The target is an acyl-CoA thioesterase from Betaproteobacteria.

Target sequence: MSTPKLKHIYELMITFGDCDPAGIVFYPNFYRFIDRTFHDWLRVWGSHDALASRVDGLALGLIDSGAQFHHVVRDGDKLRIELYTTDWRNKTFKLEYRAFIEETLCLTAFEVRGLFQLFNGQVKAAEISALKKLIDP

Starting nanobody, numbered sequentially along the chain: EVKLVESGGGLVQPGGSLRLSCAASGSNPFLVLMGWYRQTPGKQRDLVADIFSYGRTNYGDSVKGRFTISRDNTKNTVYLQMNSLKPEDTAVYYCYGRDSSGRKYWGQGTQVTVSS

Folding the sequences together gives this model.
């Protein structure tokens, strides 16, 4: 296992529409927030698709994801999401997310992603060393 | 460990300009994020601007269009060009950084005073 490396920080204001009737963030919206964080980071290379194309890929596809919820988040909270990369393997890598209100940890989450390429007409997972050199130099 | 040293603060008249610098030093001085916060007495530190090593920038609303952040990765130094300064920009400006492990570093602060 490698030590996670901080790659990006994304902040957003939680609004009424992000919340359920109990007045706290409806949990699936956290997956939207971490996805926004990932794609906001990828704007460095233009977009997800632009980055994927630079390494002959169709997509940096999602293989696995999960979250743990540590503290409620409410309308008006300013959420800071930190994105880390870790566990670089031959065909996959892991993203870890930590979301805070000020210094209070509210959520931890992960994604496992691979690089998917077209090979002989079929979409297959590819080795990711070229991707790693670009986004984890 | 990383040490941040600010320079370039001082007294300036309204409408004037200043340029702040902050150099990171130490055994592993590379910071994935560098930037500036400012603080007036009795208030919390507010983000002024930050910049990632890959160039993405972020600015506080009150300074957009007037301040420009930049960095030199070979010198591990971040710069803040402050133009069209207003009295409300008066504060202690703290250099700030995050390393690849997510550790936070703060400078000692430099005073900027905008006054006639």
């Amino acid at each position: 296992m490698s030590t996670p490396k901080l790659k990006h920080i994304y902040e957003l204001m939680i609004t009424f529409g992000d919340c359920d009737p109990a007045g706290i963030v409806f949990y699936p919206n956290f997956y939207r927030f971490i996805d926004r964080t990932f794609h906001d980071w990828l704007r460095v290379w233009g977009s997800h698709d632009a980055l994927a194309s630079r390494v002959d890929g169709l997509a940096l596809g999602l293989i696995d994801s999960g979250a743990q919820f540590h503290h409620v988040v409410r309308d008006g909270d300013k959420l800071r999401i930190e994105l880390y990369t870790t566990d670089w393997r031959n065909k996959t890598f892991k993203l870890e997310y930590r979301a805070f209100i000020e210094e209070t940890l509210c959520l931890t989450a992960f994604e496992v992603r691979g690089l998917f390429q077209l090979f002989n007409g079929q979409v297959k997972a590819a080795e990711i060393s070229a991707l790693k050199k670009l986004i984890d130099p | 460990e990383v040490k941040l040293v600010e320079s370039g603060g001082g007294l300036v008249q309204p409408g004037g300009s200043l340029r702040l610098s902050c150099a990171a030093s130490g055994s592993n001085p590379f910071l994935v994020l560098m930037g500036w916060y400012r603080q007036t007495p009795g208030k919390q530190r507010d983000l002024v601007a930050d910049i990632f090593s890959y160039g993405r920038t972020n600015y506080g609303d009150s300074v957009k269009g007037r301040f420009t952040i930049s960095r030199d990765n070979t010198k591990n130094t971040v710069y803040l060009q402050m133009n069209s300064l207003k009295p409300e920009d008066t504060a202690v400006y703290y250099c700030y950084g995050r390393d690849s492990s997510g550790r936070k570093y703060w400078g000692q602060g430099t005073q900027v005073t905008v006054s006639s």

All structures and binding effects described here are computed predictions, and none has been measured.

## Design 1

Problem: Binder Y54, in CDR2, hydrogen-bonds to target H8 and the K7 backbone, and packs against W41 and V44. What does Y54G do?

Solution: It ranks far worse than the start, with no reliable binding pose. Glycine removes both the ring and its hydroxyl, probably leaving this patch unfilled.

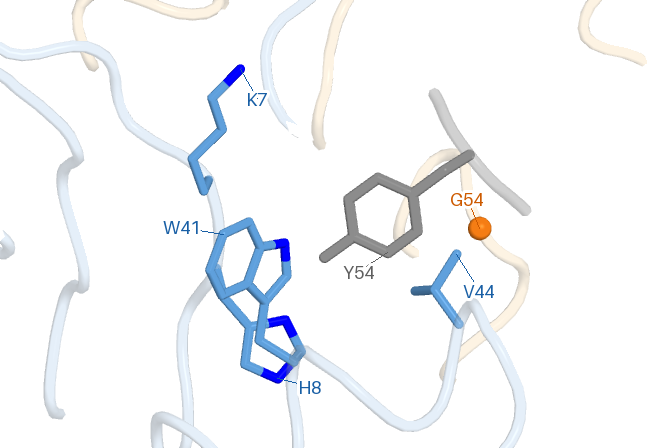
Y54G beside target K7, H8, W41 and V44, with the old side chain gray, the new one orange and target residues blue. Throughout, dashed lines are the polar contacts of just the one model drawn; only those that persist from model to model count as bonds in the text.

## Design 2

Problem: Binder G102, in CDR3, grazes target L6 and Y84. How does G102V fare?

Solution: It ranks far worse, and its placement is uncertain. The loop may need glycine's small size or backbone flexibility.

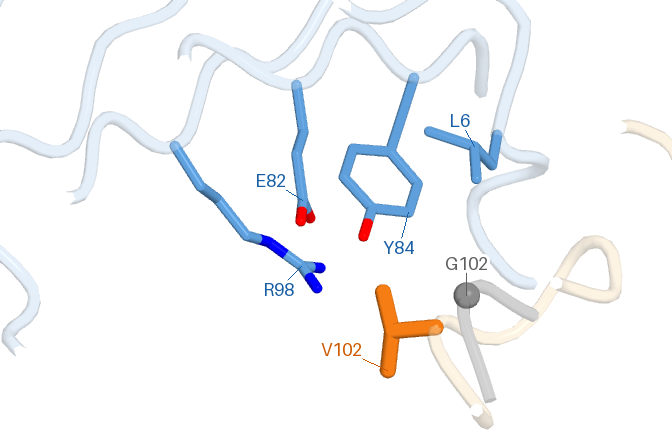
G102V overlaid on the earlier pose, with target L6, E82, Y84 and R98.

## Design 3

Problem: Binder N58, in CDR2, has no consistent target contact. Does N58R matter?

Solution: It is predicted to bind better and becomes the current lead. Arginine just reaches target I9 and E11, where its positive charge plausibly complements the glutamate.

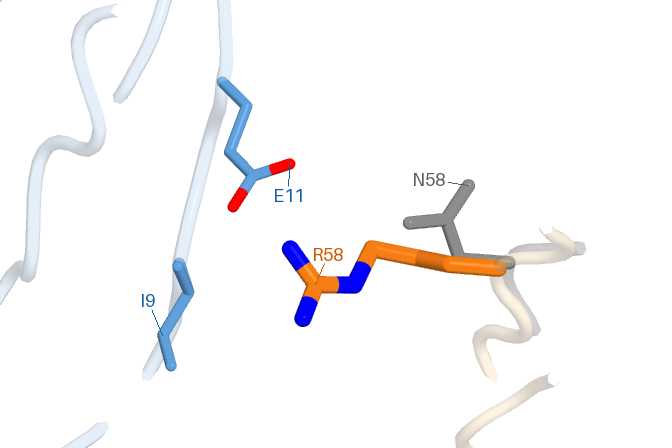
N58R with target I9 and E11.

## Design 4

Problem: Binder F52, in CDR2, rests against target H8 and I9. What follows from F52L?

Solution: The design ranks far worse than the current lead and has no dependable pose. Leucine is also hydrophobic, so the ring's broad, flat shape probably matters.

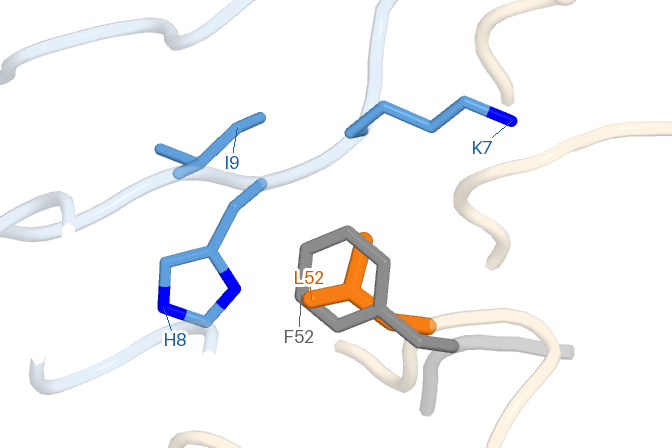
F52L with target K7, H8 and I9.

## Design 5

Problem: Binder V32, in CDR1, packs against target L6. What is the effect of V32I?

Solution: The swap is predicted to be harmless but no gain, so valine stays. Isoleucine keeps the L6 contact, and its extra carbon apparently adds little.

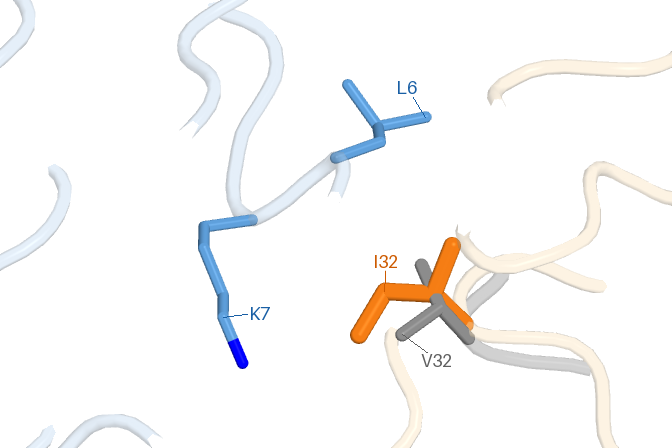
V32I with target L6 and K7.

## Design 6

Problem: Binder D99, in CDR3, only brushes target L6. How does D99H rank?

Solution: It ranks better and becomes the current lead. Histidine also only brushes L6, while binder V32 loses its packing there. The contacts do not explain the gain.

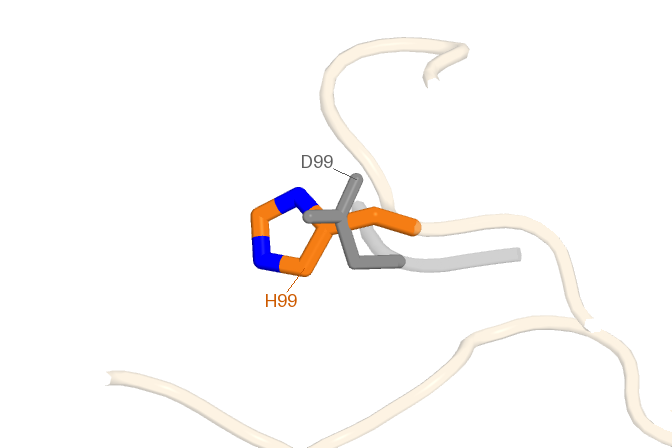
D99H, with no target residue close enough to draw.

## Design 7

Problem: In the current lead, binder Y54 hydrogen-bonds to target H8 and packs against V44. What does Y54N do?

Solution: It is predicted to bind worse, so tyrosine stays. Asparagine keeps the V44 contact but loses the H8 bond, and nothing appears to compensate.

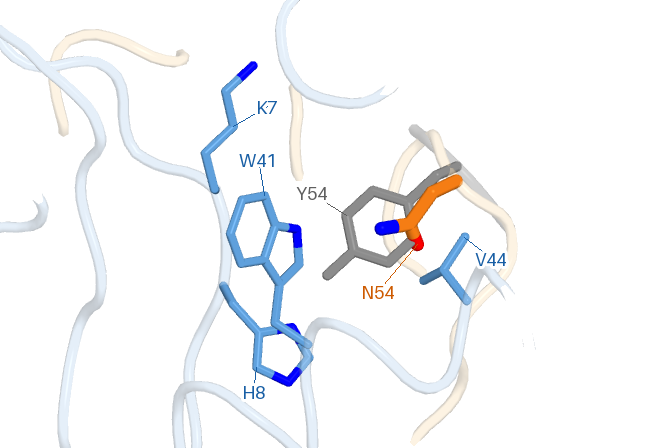
Y54N with target K7, H8, W41 and V44.

## Design 8

Problem: Binder F52 still lies against target H8 and I9. How does F52I fare?

Solution: It ranks far worse, without a trustworthy pose. Neither leucine nor isoleucine substitutes well, which strengthens the case for an aromatic ring.

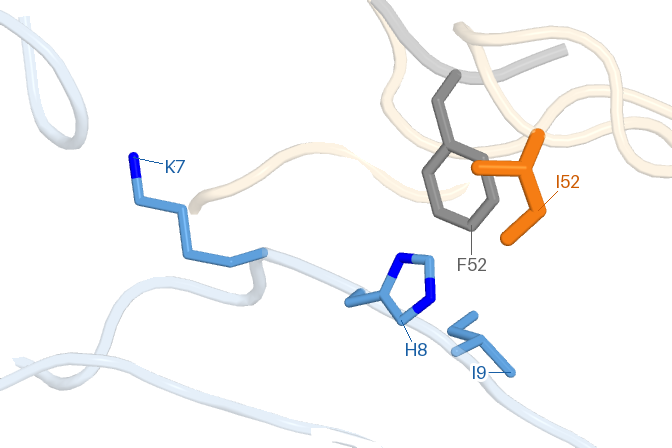
F52I with target K7, H8 and I9.

## Design 9

Problem: Binder G102 lightly touches target L6 and Y84. What happens with G102F?

Solution: Predicted binding is far worse, and no convincing pose emerges. Like valine, phenylalanine may crowd the site or distort the loop.

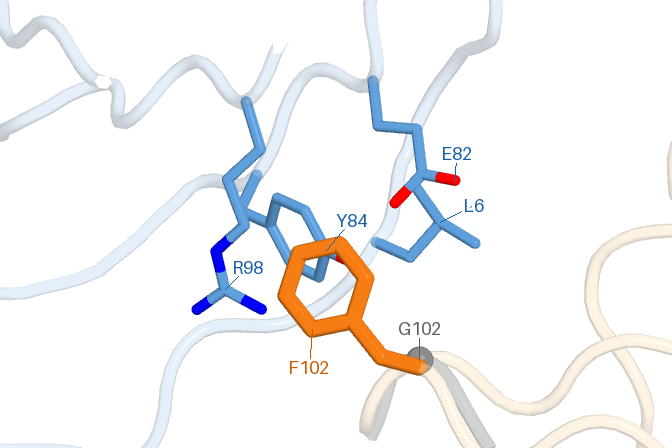
G102F overlaid on the earlier pose, with target L6, E82, Y84 and R98.

## Design 10

Problem: Binder R56, in CDR2, forms a salt bridge with target D40 and hydrogen-bonds to its backbone. What does R56K change?

Solution: The ranking is about the same, and arginine stays. Lysine keeps the salt bridge and trades the backbone bond for packing against target H8. Either positive side chain seems adequate in this pose.

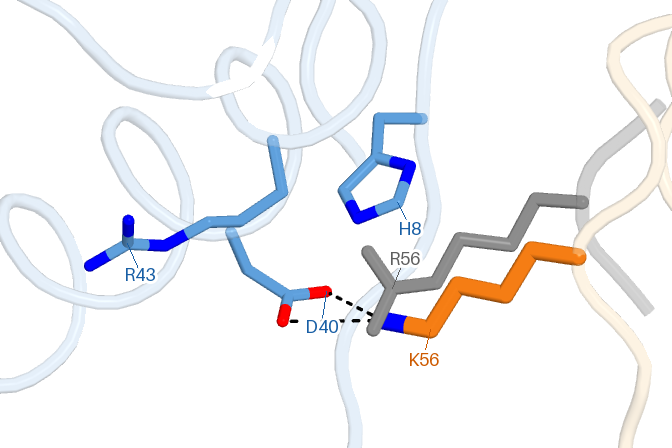
R56K with target H8, D40 and R43.

## Design 11

Problem: Binder G102 makes only glancing contact with target L6 and Y84. How does G102Y rank?

Solution: It ranks far worse. Yet tyrosine packs against target Y84 and R98 and hydrogen-bonds to E96, while binder V32, F52 and R58 gain packing. These contacts do not explain the drop, but the pattern across valine, phenylalanine and tyrosine suggests that the loop depends on glycine.

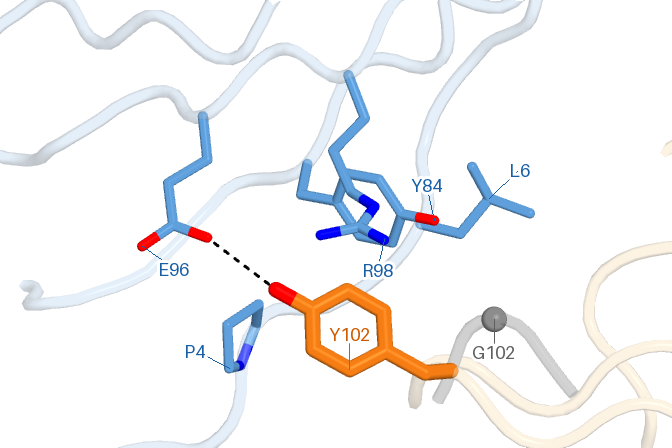
G102Y with target P4, L6, Y84, E96 and R98.

## Design 12

Problem: Binder S101, in CDR3, skims target Y84. What is the effect of S101F?

Solution: The swap is predicted to be very harmful. The ring settles against target T3 and K5, and binder F52, R56 and R58 gain packing. Added contacts again fail to account for the result; bulk may strain this turn.

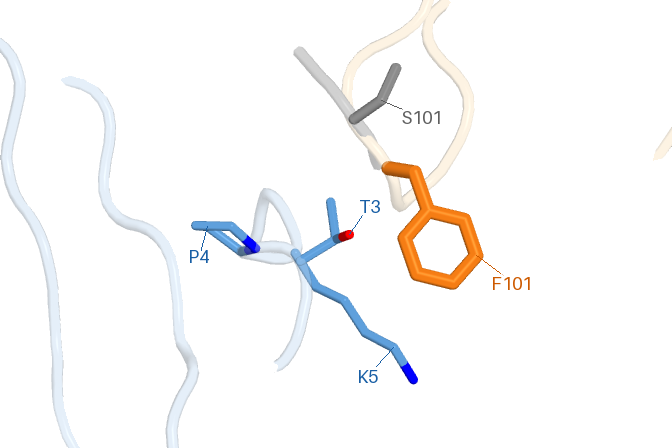
S101F with target T3, P4 and K5.

## Design 13

Problem: In CDR3, binder Y96 has no stable target contact. Binder R98 packs against target L6 and forms a salt bridge with E82, but sits near the positive R80. Binder S100 shares a backbone hydrogen bond with target L6. How does Y96F+R98Q+S100E fare?

Solution: It ranks better and becomes the current lead. Binder F96 grazes target R80, while Q98 keeps the L6 packing and hydrogen-bonds to both R80 and E82. Binder E100 keeps the backbone bond and packs against target K5. Elsewhere, binder L33 gains packing against target I9, and R58 comes near the like-charged R80.

Neutral glutamine may relieve repulsion, and glutamate may suit the nearby lysine, but no single swap can be credited.

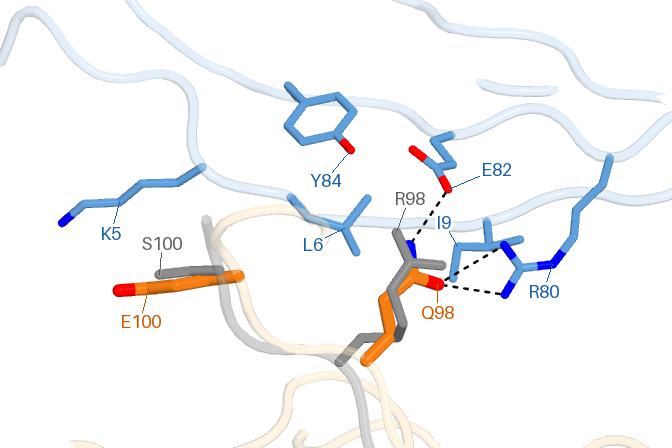
R98Q+S100E with target K5, L6, I9, R80, E82 and Y84.

## Design 14

Problem: Binder H99 makes slight contact with target L6. What does H99S do?

Solution: It ranks about level with the current lead, so histidine stays. Serine touches L6 just as lightly. The earlier gain may therefore reflect losing aspartate more than acquiring histidine.

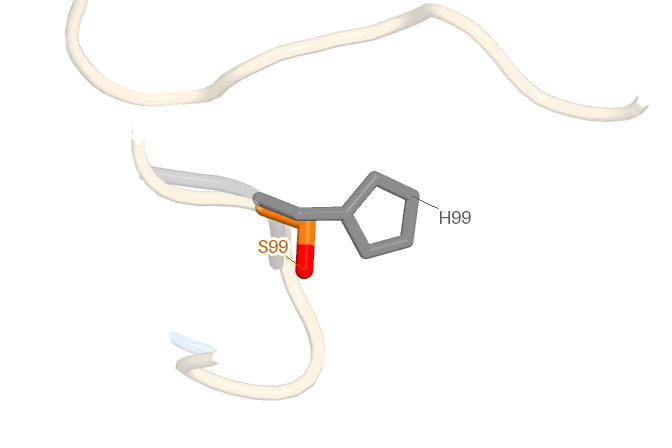
H99S, with no target residue close enough to draw.

## Design 15

Problem: Binder Y54 hydrogen-bonds to target H8 and packs against V44. What follows from Y54D?

Solution: It is predicted to bind better and becomes the current lead, although aspartate makes no lasting target contact. Binder R56 leaves target D40 and instead hydrogen-bonds to H8 and the K7 backbone while packing against V44. Binder V32, F52 and framework Q44 gain packing against target L6, K7 and E102, respectively, and binder K104 loses its salt bridge with target E103.

The gain may come from this rearrangement, in which R56 takes over tyrosine's role. Aspartate's charge could favor it in a way that glycine and asparagine do not, though those were tried in earlier leads.

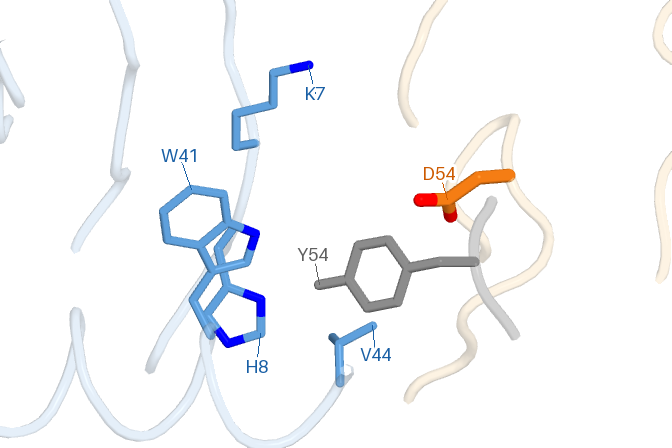
Y54D with target K7, H8, W41 and V44.

## Design 16

Problem: Binder L33, in CDR1, and R58 both pack against target I9. Binder R58 and CDR3's K104 form salt bridges with target E11 and E82, respectively, and both lie near the positive R80. How does L33P+R58T+K104N rank?

Solution: It ranks far worse, with no credible pose. The swaps remove both salt-bridging charges, and proline may disturb the backbone, but their effects cannot be separated.

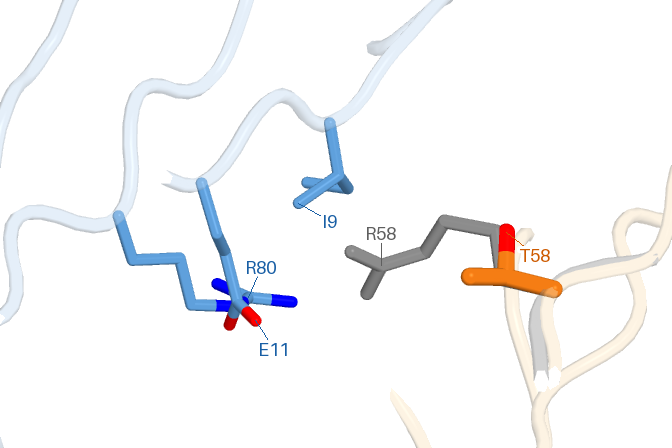
R58T overlaid on the earlier pose, with target I9, E11 and R80.

## What this target wants

The best design is design 15, which carries Y54D+N58R+Y96F+R98Q+D99H+S100E. It ranks far better than the start, and its interface is predicted with confidence.

Its sequence: EVKLVESGGGLVQPGGSLRLSCAASGSNPFLVLMGWYRQTPGKQRDLVADIFSDGRTRYGDSVKGRFTISRDNTKNTVYLQMNSLKPEDTAVYYCFGQHESGRKYWGQGTQVTVSS

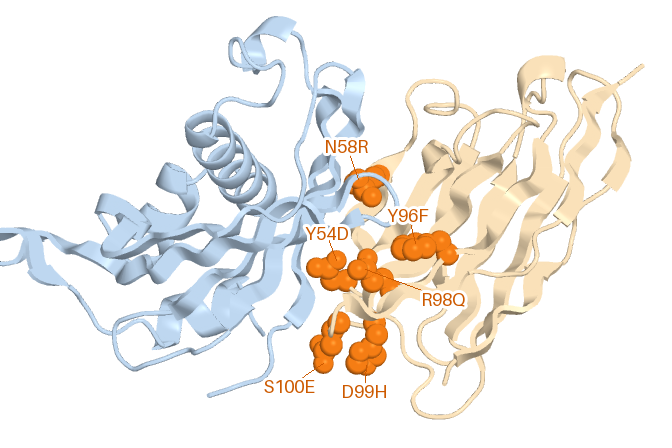
The whole final complex, with the target pale blue, the binder pale orange and the changed side chains as orange spheres.

The predictions favor covering the target strand from K5 to I9. On the binder, that means aromatic F52 against target K7, H8 and I9, valine or isoleucine at 32 against L6, and L33 against I9. Binder position 100 bonds to L6 through its backbone, with glutamate lying against K5.

Around this core, they favor binder R58 near target E11, and aspartate at 54 with R56 reaching target K7, H8 and V44. Neutral, polar Q98 on the binder bridges target R80 and E82, though it was tried only alongside other swaps. Binder K104 also pairs with target E82, and position 99 accepts histidine or serine.

The predictions disfavor replacing binder G102, putting a bulky ring at 101, using leucine or isoleucine at 52, and placing glycine or asparagine at 54. Extra contacts alone do not make a design rank better.